# Minibinder variants against a carboxymuconolactone decarboxylase-like protein

The target was a carboxymuconolactone decarboxylase-like domain-containing protein from Actinomycetes.

Target sequence: MTQTPVRADAGAPGSTGSTGERRVFVDKQSPEAYAALRATAEAVRGVAEAAGLDRILVELVNIRVSQLNACAYCLNAHTRAALRGGETTQRLGVLPAWRDTELFSPRERAALALAEATTHPADAGAQSTAYAEARGVLSDDEISAVIWVAISINAFNRVSVLSKHPVRGAPRA

Starting minibinder sequence: QTRAEREAEAKLFWAAFDDAYDGIDEFYNYTANDDDGTFLVKLIDELFDIQDRFNWTKNADLARLRRRIARTHQRFLRLAASR

Here is the predicted structure of the unmutated complex.
């Protein structure tokens, strides 16, 4: 990869012509794999619905995992979805420090712990702690659904981060 | 509606969504006009709202959502044709 920025109108492979550093858009370069990932996400949404997870809890998991993975595209998409679903800017603003607040219910805290452990699967201590926090708070169906939501968003985070998917919006003043 | 029919409708939804989004996002990279850029961001925001309804509206009418995508896409194509 050269150090020279790719011009917006350069013909980068799989690119939509983003400014700056050239990147392969792996979703466009490998569309069948991306379609399969979307199909998996549809199945995960079904699992979450069957387990009774509400959209606020699901979007908290999506946003928290996206914060941990620094996925700007997914943060933008899921923050919009959360706010539309009734989430507040206060809760989202403190979400990175959720353990130090009383703004999240016991179910939400259990889900957030599982989501963080899922994102760092080599940390066996975090896994044990997350399951202990879920005991008596989430059913086995709910635990499985939360972990699957976290797996799914972790995969999409990687697609967007490694592709450097842009966030479009009004320029800052 | 059967599972197979729902899966087929979901594929049609994503095909329409991607076609509209990719066209708008690509054109955004080449616009030098701030008003056009703001308009394109508005169209992208509309597509994300449609996606949100696809994801979270129980028994969403996917044909209606696809028609909303088509209208959003047509607004983009009219702008692009005028440039």

All structures were computer-generated, and effects on binding were predicted from those interfaces rather than measured.

## N29E

In the starting design, which served as the initial baseline, N29 on helix 1 hydrogen-bonded to target R168. Glutamate here was predicted to leave binding about the same, and it was not kept. E29 formed a salt bridge with R168, but the pose also shifted, which may have offset the added attraction.

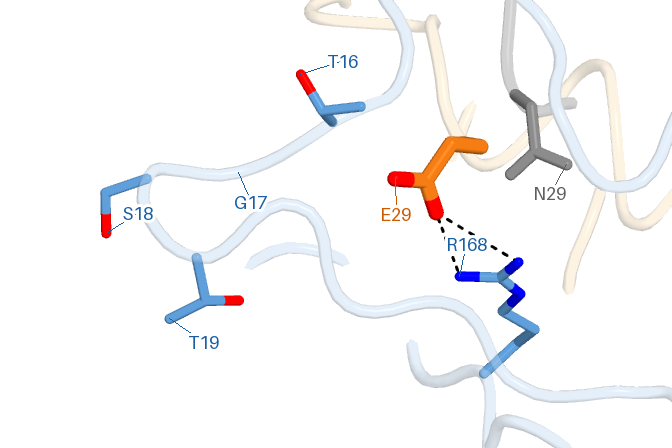
N29E, with the old side chain in gray, the new one in orange, and target T16, G17, S18, T19 and R168 in blue. In every panel, a dashed line is a polar contact in that particular model; the text goes by what most predictions agree on, which may be fewer bonds.

## D45H

D45, on binder helix 2, formed a salt bridge with target R80. The mutation to histidine was predicted to destabilize the complex severely. No reliable pose emerged, plausibly because a bulkier, mostly neutral ring could not replace a carboxylate beside arginine.

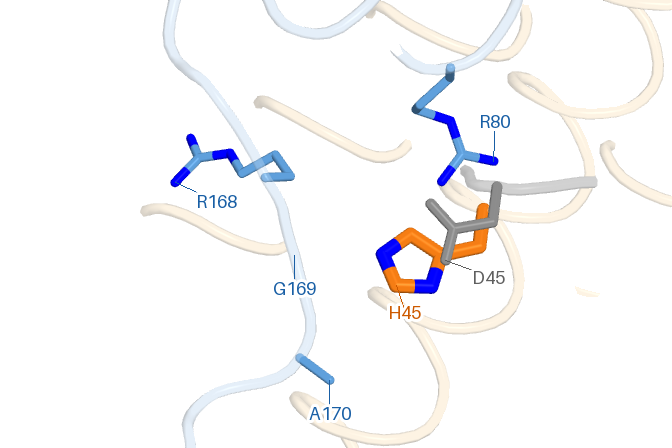
D45H with target R80, R168, G169 and A170.

## D18E

On helix 1, binder D18 paired with target R38. Lengthening this acid by one methylene was predicted to be highly damaging. E18 still bridged to R38, but the binder shifted, separating its D52 from target R84 and its N55 from target R45. Accommodating the longer side chain probably pulled helix 2 out of register.

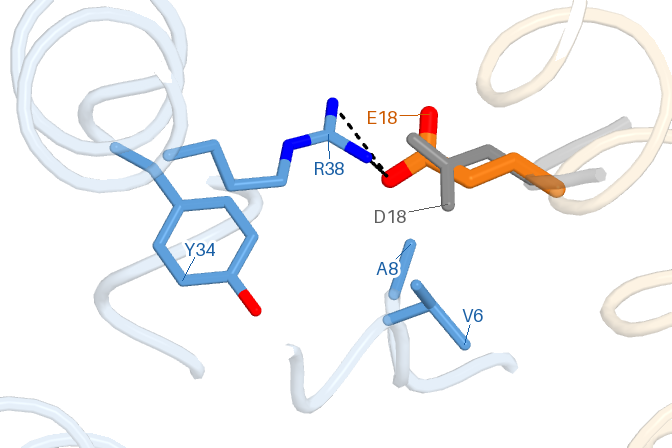
D18E with target V6, A8, Y34 and R38.

## D25W

Tryptophan replaced D25, a helix 1 residue that made a salt bridge with target R168. This was predicted to impair binding greatly. W25 lay against R168, but in the altered pose binder V41 and I44 left that arginine, and binder F48 left target Y73. A new contact between V41 and target A170 apparently could not repay the lost charge pair and packing.

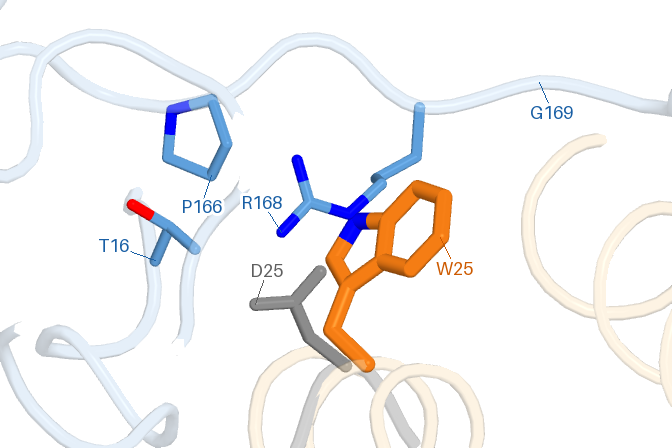
D25W with target T16, P166, R168 and G169.

## D18W

This variant put tryptophan in place of binder D18, the salt-bridge partner of target R38. It was predicted to destabilize the complex. W18 took over from binder W14 in resting against R38, and the interface rearranged: binder D22 bridged to R38 and Y21 hydrogen-bonded to target Y73, while binder F48 and F54 lost packing. The substitute polar contacts may explain why the cost was smaller than with glutamate.

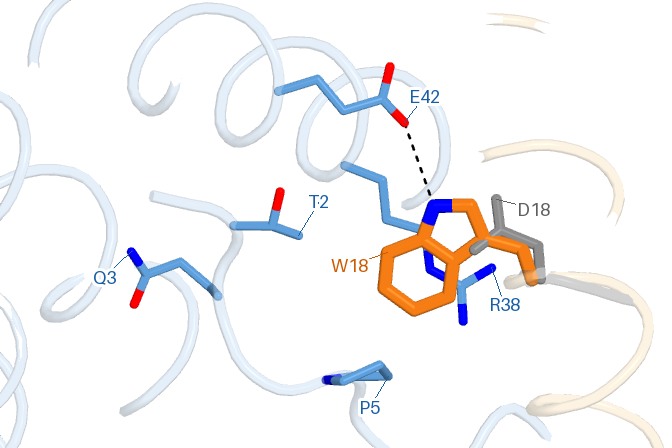
D18W, with the old binder superimposed on the new pose, near target T2, Q3, P5, R38 and E42.

## W56Y

W56 on binder helix 2 sat against target R55, V58 and E59, and hydrogen-bonded to E59. Tyrosine was predicted to be tolerated without benefit, so the baseline stood. In a shifted pose, Y56 lost V58 and reached target M1, while retaining R55 and the bond to E59. An aromatic ring bearing a hydrogen-bond donor seemed to cover most of tryptophan's role.

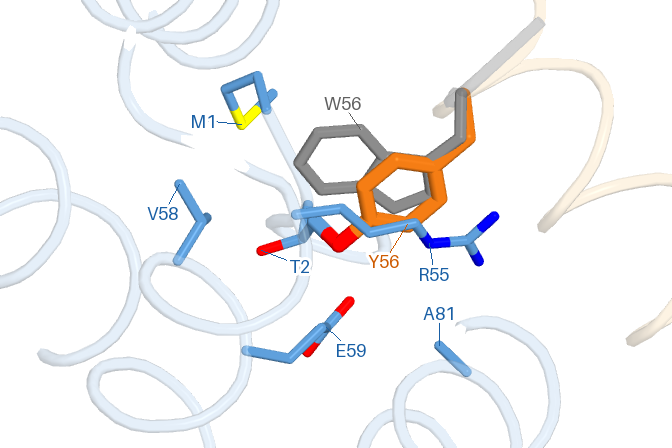
W56Y with target M1, R55, V58 and E59.

## F54Y

Nearby on helix 2, binder F54 rested against target E42. Adding a hydroxyl was predicted to be neutral, and phenylalanine stayed. Y54 gained a hydrogen bond to E42, and the binder moved to touch the target's N-terminal segment, while its F48 lost target Y73. These gains and losses may have cancelled.

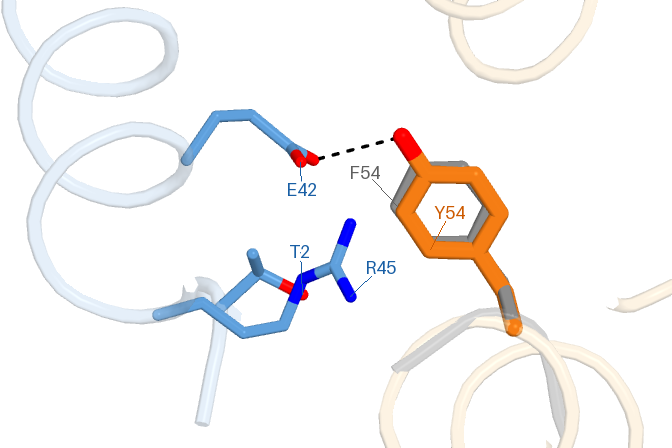
F54Y with target T2, E42 and R45.

## F17D

F17 on binder helix 1 had no persistent contact with the target. Aspartate in its place was predicted to be very damaging, and the variant had no dependable pose. Interface contacts did not explain this; the phenylalanine may have supported the binder's own helical packing, where a charge would be costly.

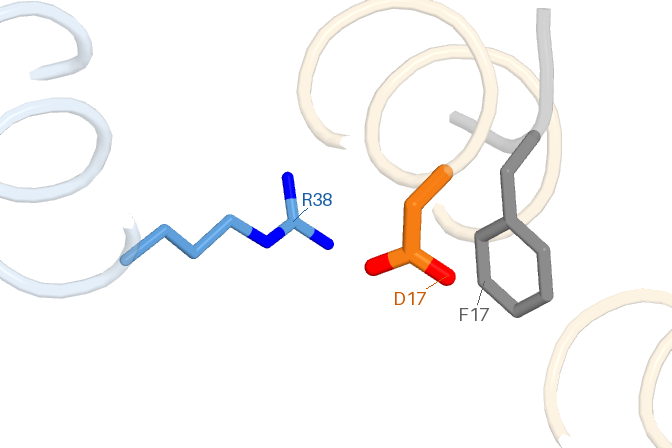
F17D, with the variant superimposed on the earlier design's pose, near target R38.

## W56D

Aspartate next replaced binder W56, the helix 2 ring lying across target R55, V58 and E59. The mutation was predicted to impair binding drastically, and the binder could not be placed with confidence. Unlike tyrosine, aspartate offered little packing surface and no donor for E59, whose negative charge probably repelled it.

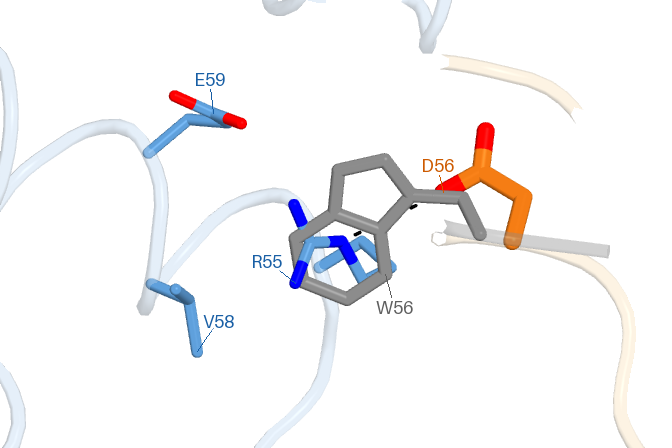
W56D with target R55, V58 and E59.

## G37K

G37, early in binder helix 2, made no consistent target contact. Lysine there was predicted to improve binding, and this variant became the baseline. K37 lay against P171 in the target's C-terminal loop. The pose adjusted, bringing binder W56 to target M1 at the expense of binder D52's bridge to target R84 and binder N55's packing against target R45. The gain likely came from lysine's methylenes meeting the proline ring, although replacing glycine may also have steadied the helix.

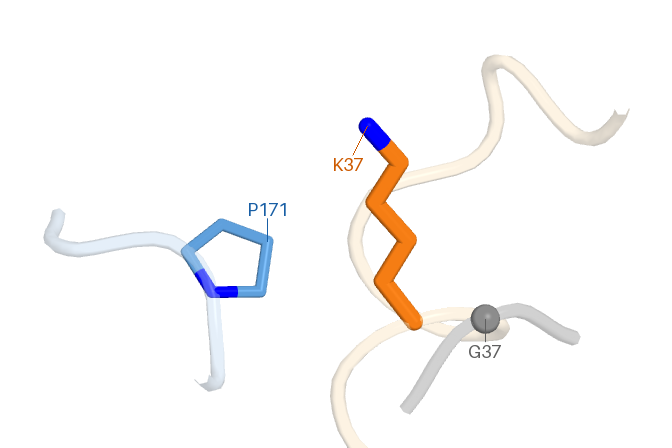
G37K with target P171.

## V41T

One turn along helix 2, binder V41 touched target R168 and G169. The similarly sized threonine was predicted to be tolerated but no better, so valine remained. T41 hydrogen-bonded to the backbone of target G169 and A170 and gave up packing against R168. The new bonds perhaps only repaid that loss and the cost of desolvating a hydroxyl.

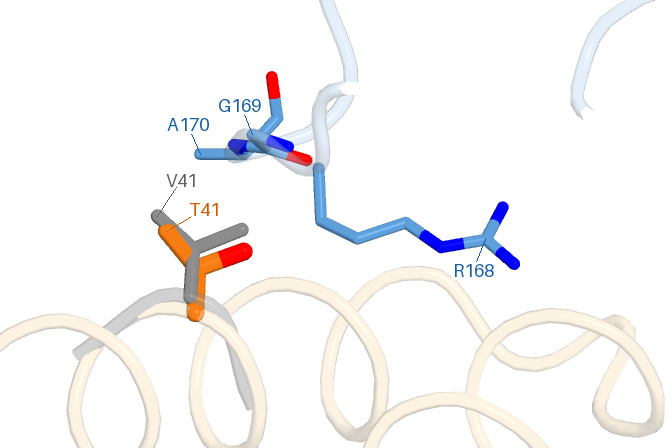
V41T with target R168, G169 and A170.

## D18L

In the G37K baseline, binder D18 bridged to target R7 as well as R38. Leucine was predicted to destabilize the complex greatly, and no convincing pose was found. With glutamate and tryptophan also disfavored, this helix 1 position appeared to need both the charge and the short reach of aspartate.

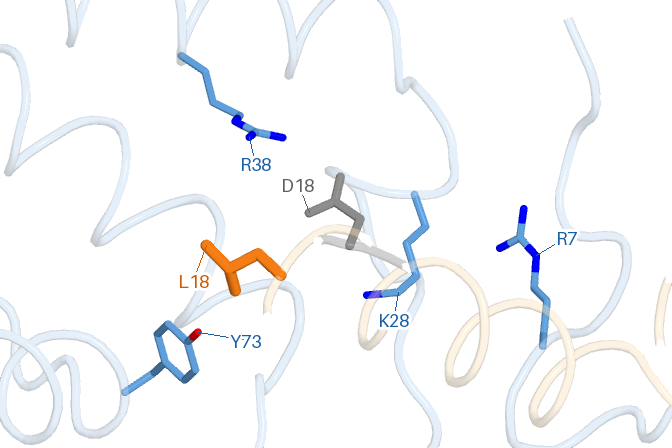
D18L with target R7, K28, R38 and Y73.

## D22L

D22, a turn further along binder helix 1, made a salt bridge with target R7. Changing it to leucine was predicted to impair binding. L22 settled against target R7 and A8, suggesting that nonpolar contact was a poor exchange for a charge pair on this basic surface.

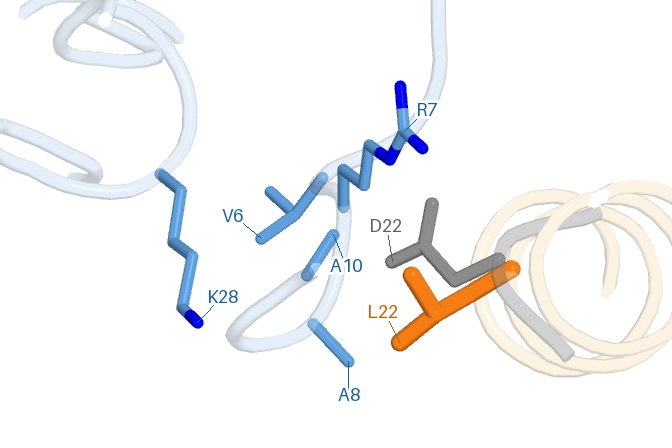
D22L with target V6, R7, A8, A10 and K28.

## N29E on the G37K background

With K37 in place, binder N29 only grazed target R168. This time glutamate was predicted to stabilize the complex, making G37K+N29E the baseline. E29 again formed a salt bridge with R168, while binder W56 lost its contact with target M1. Earlier, the same mutation had replaced an existing hydrogen bond and moved the binder. Here there was little to give up and the pose held, which may explain the difference.

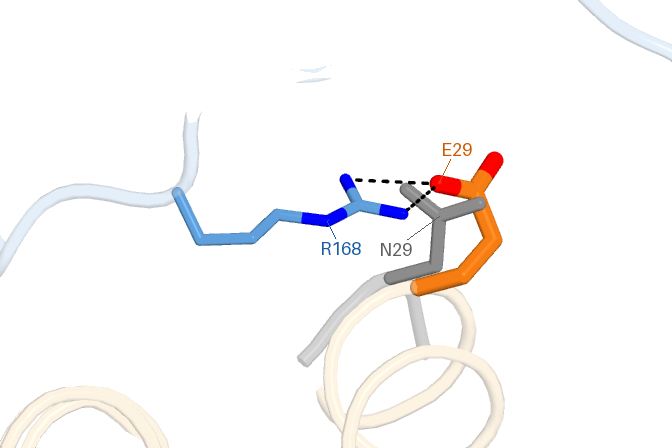
N29E on the G37K background, with target R168.

## W14E

W14 on binder helix 1 leaned against target R38. A glutamate there was predicted to be damaging. E14 kept contact with R38 and added a salt bridge, but binder F48 lost target Y73 and binder W56 lost its hydrogen bond to target E59. The broad indole probably helped seat the binder in a way that another charge pair could not.

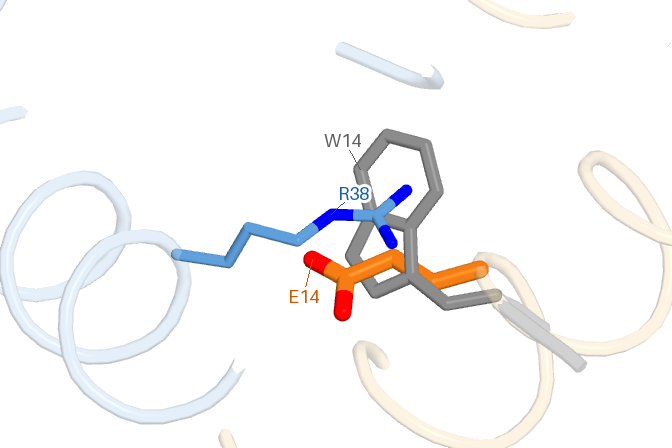
W14E with target R38.

## D45L

In this baseline, binder D45 on helix 2 both lay against target R80 and paired with its charge. Leucine was predicted to destabilize the complex. L45 preserved the packing and lost the salt bridge, with no contact changes elsewhere. Together with the histidine variant, this pointed to the negative charge as the important feature.

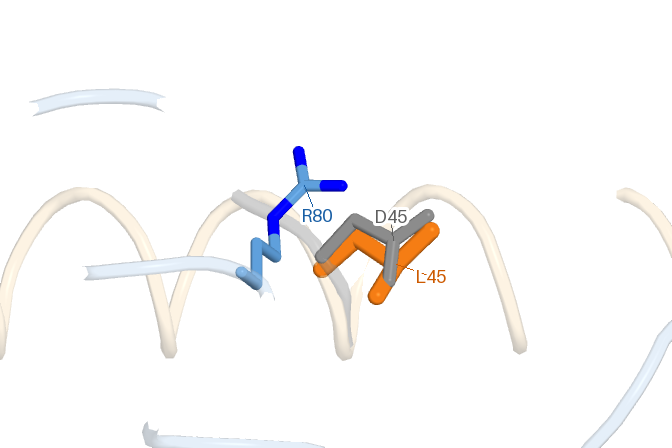
D45L with target R80.

## R53D

R53 on binder helix 2 had no lasting target contact in the baseline, though in the starting design it had been close to target R84. Reversing its charge was predicted to be advantageous, and the mutation was kept. D53 formed a salt bridge with R84, presumably turning a possible repulsion into an attraction.

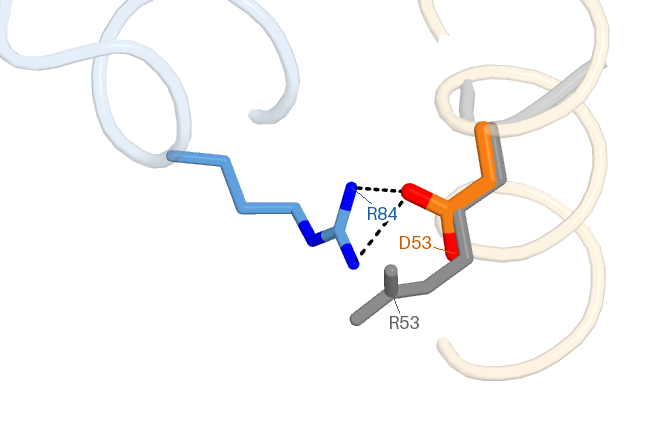
R53D with target R84.

## G37K+N29E+R53D

The best design carried G37K+N29E+R53D, which together were predicted to improve binding greatly over the start.

Final sequence: QTRAEREAEAKLFWAAFDDAYDGIDEFYEYTANDDDKTFLVKLIDELFDIQDDFNWTKNADLARLRRRIARTHQRFLRLAASR

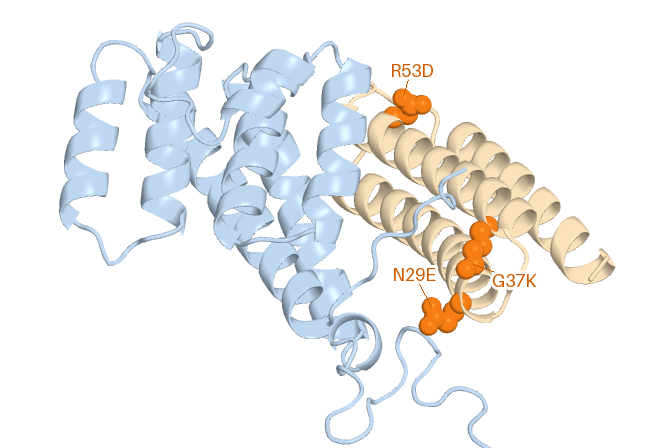
The whole final complex, with the target in pale blue, the binder in pale orange and the side chains of G37K+N29E+R53D as orange spheres.

Against this arginine-rich site, the predictions favored an acidic binder face. On helix 1 of the final model, D18 paired with target R38, D22 with target K28, and D25 and E29 with target R168. On helix 2, D45, D49, D52 and D53 met the patch formed by target R55, R80 and R84. Geometry mattered too: position 18 preferred the shorter acid, and E29 helped only after G37K.

The predictions also favored packing around those charges: binder W14 against target R38, K37 against target P171, valine or threonine at 41 beside target G169, and tryptophan or tyrosine at 56 donating a hydrogen bond to target E59. They disfavored trading the aspartates at 18, 22, 25 or 45 for bulkier or nonpolar residues, and putting acids in place of binder W14, F17 or W56. Added negative charge paid off where the old side chain contributed little and a target arginine lay within reach.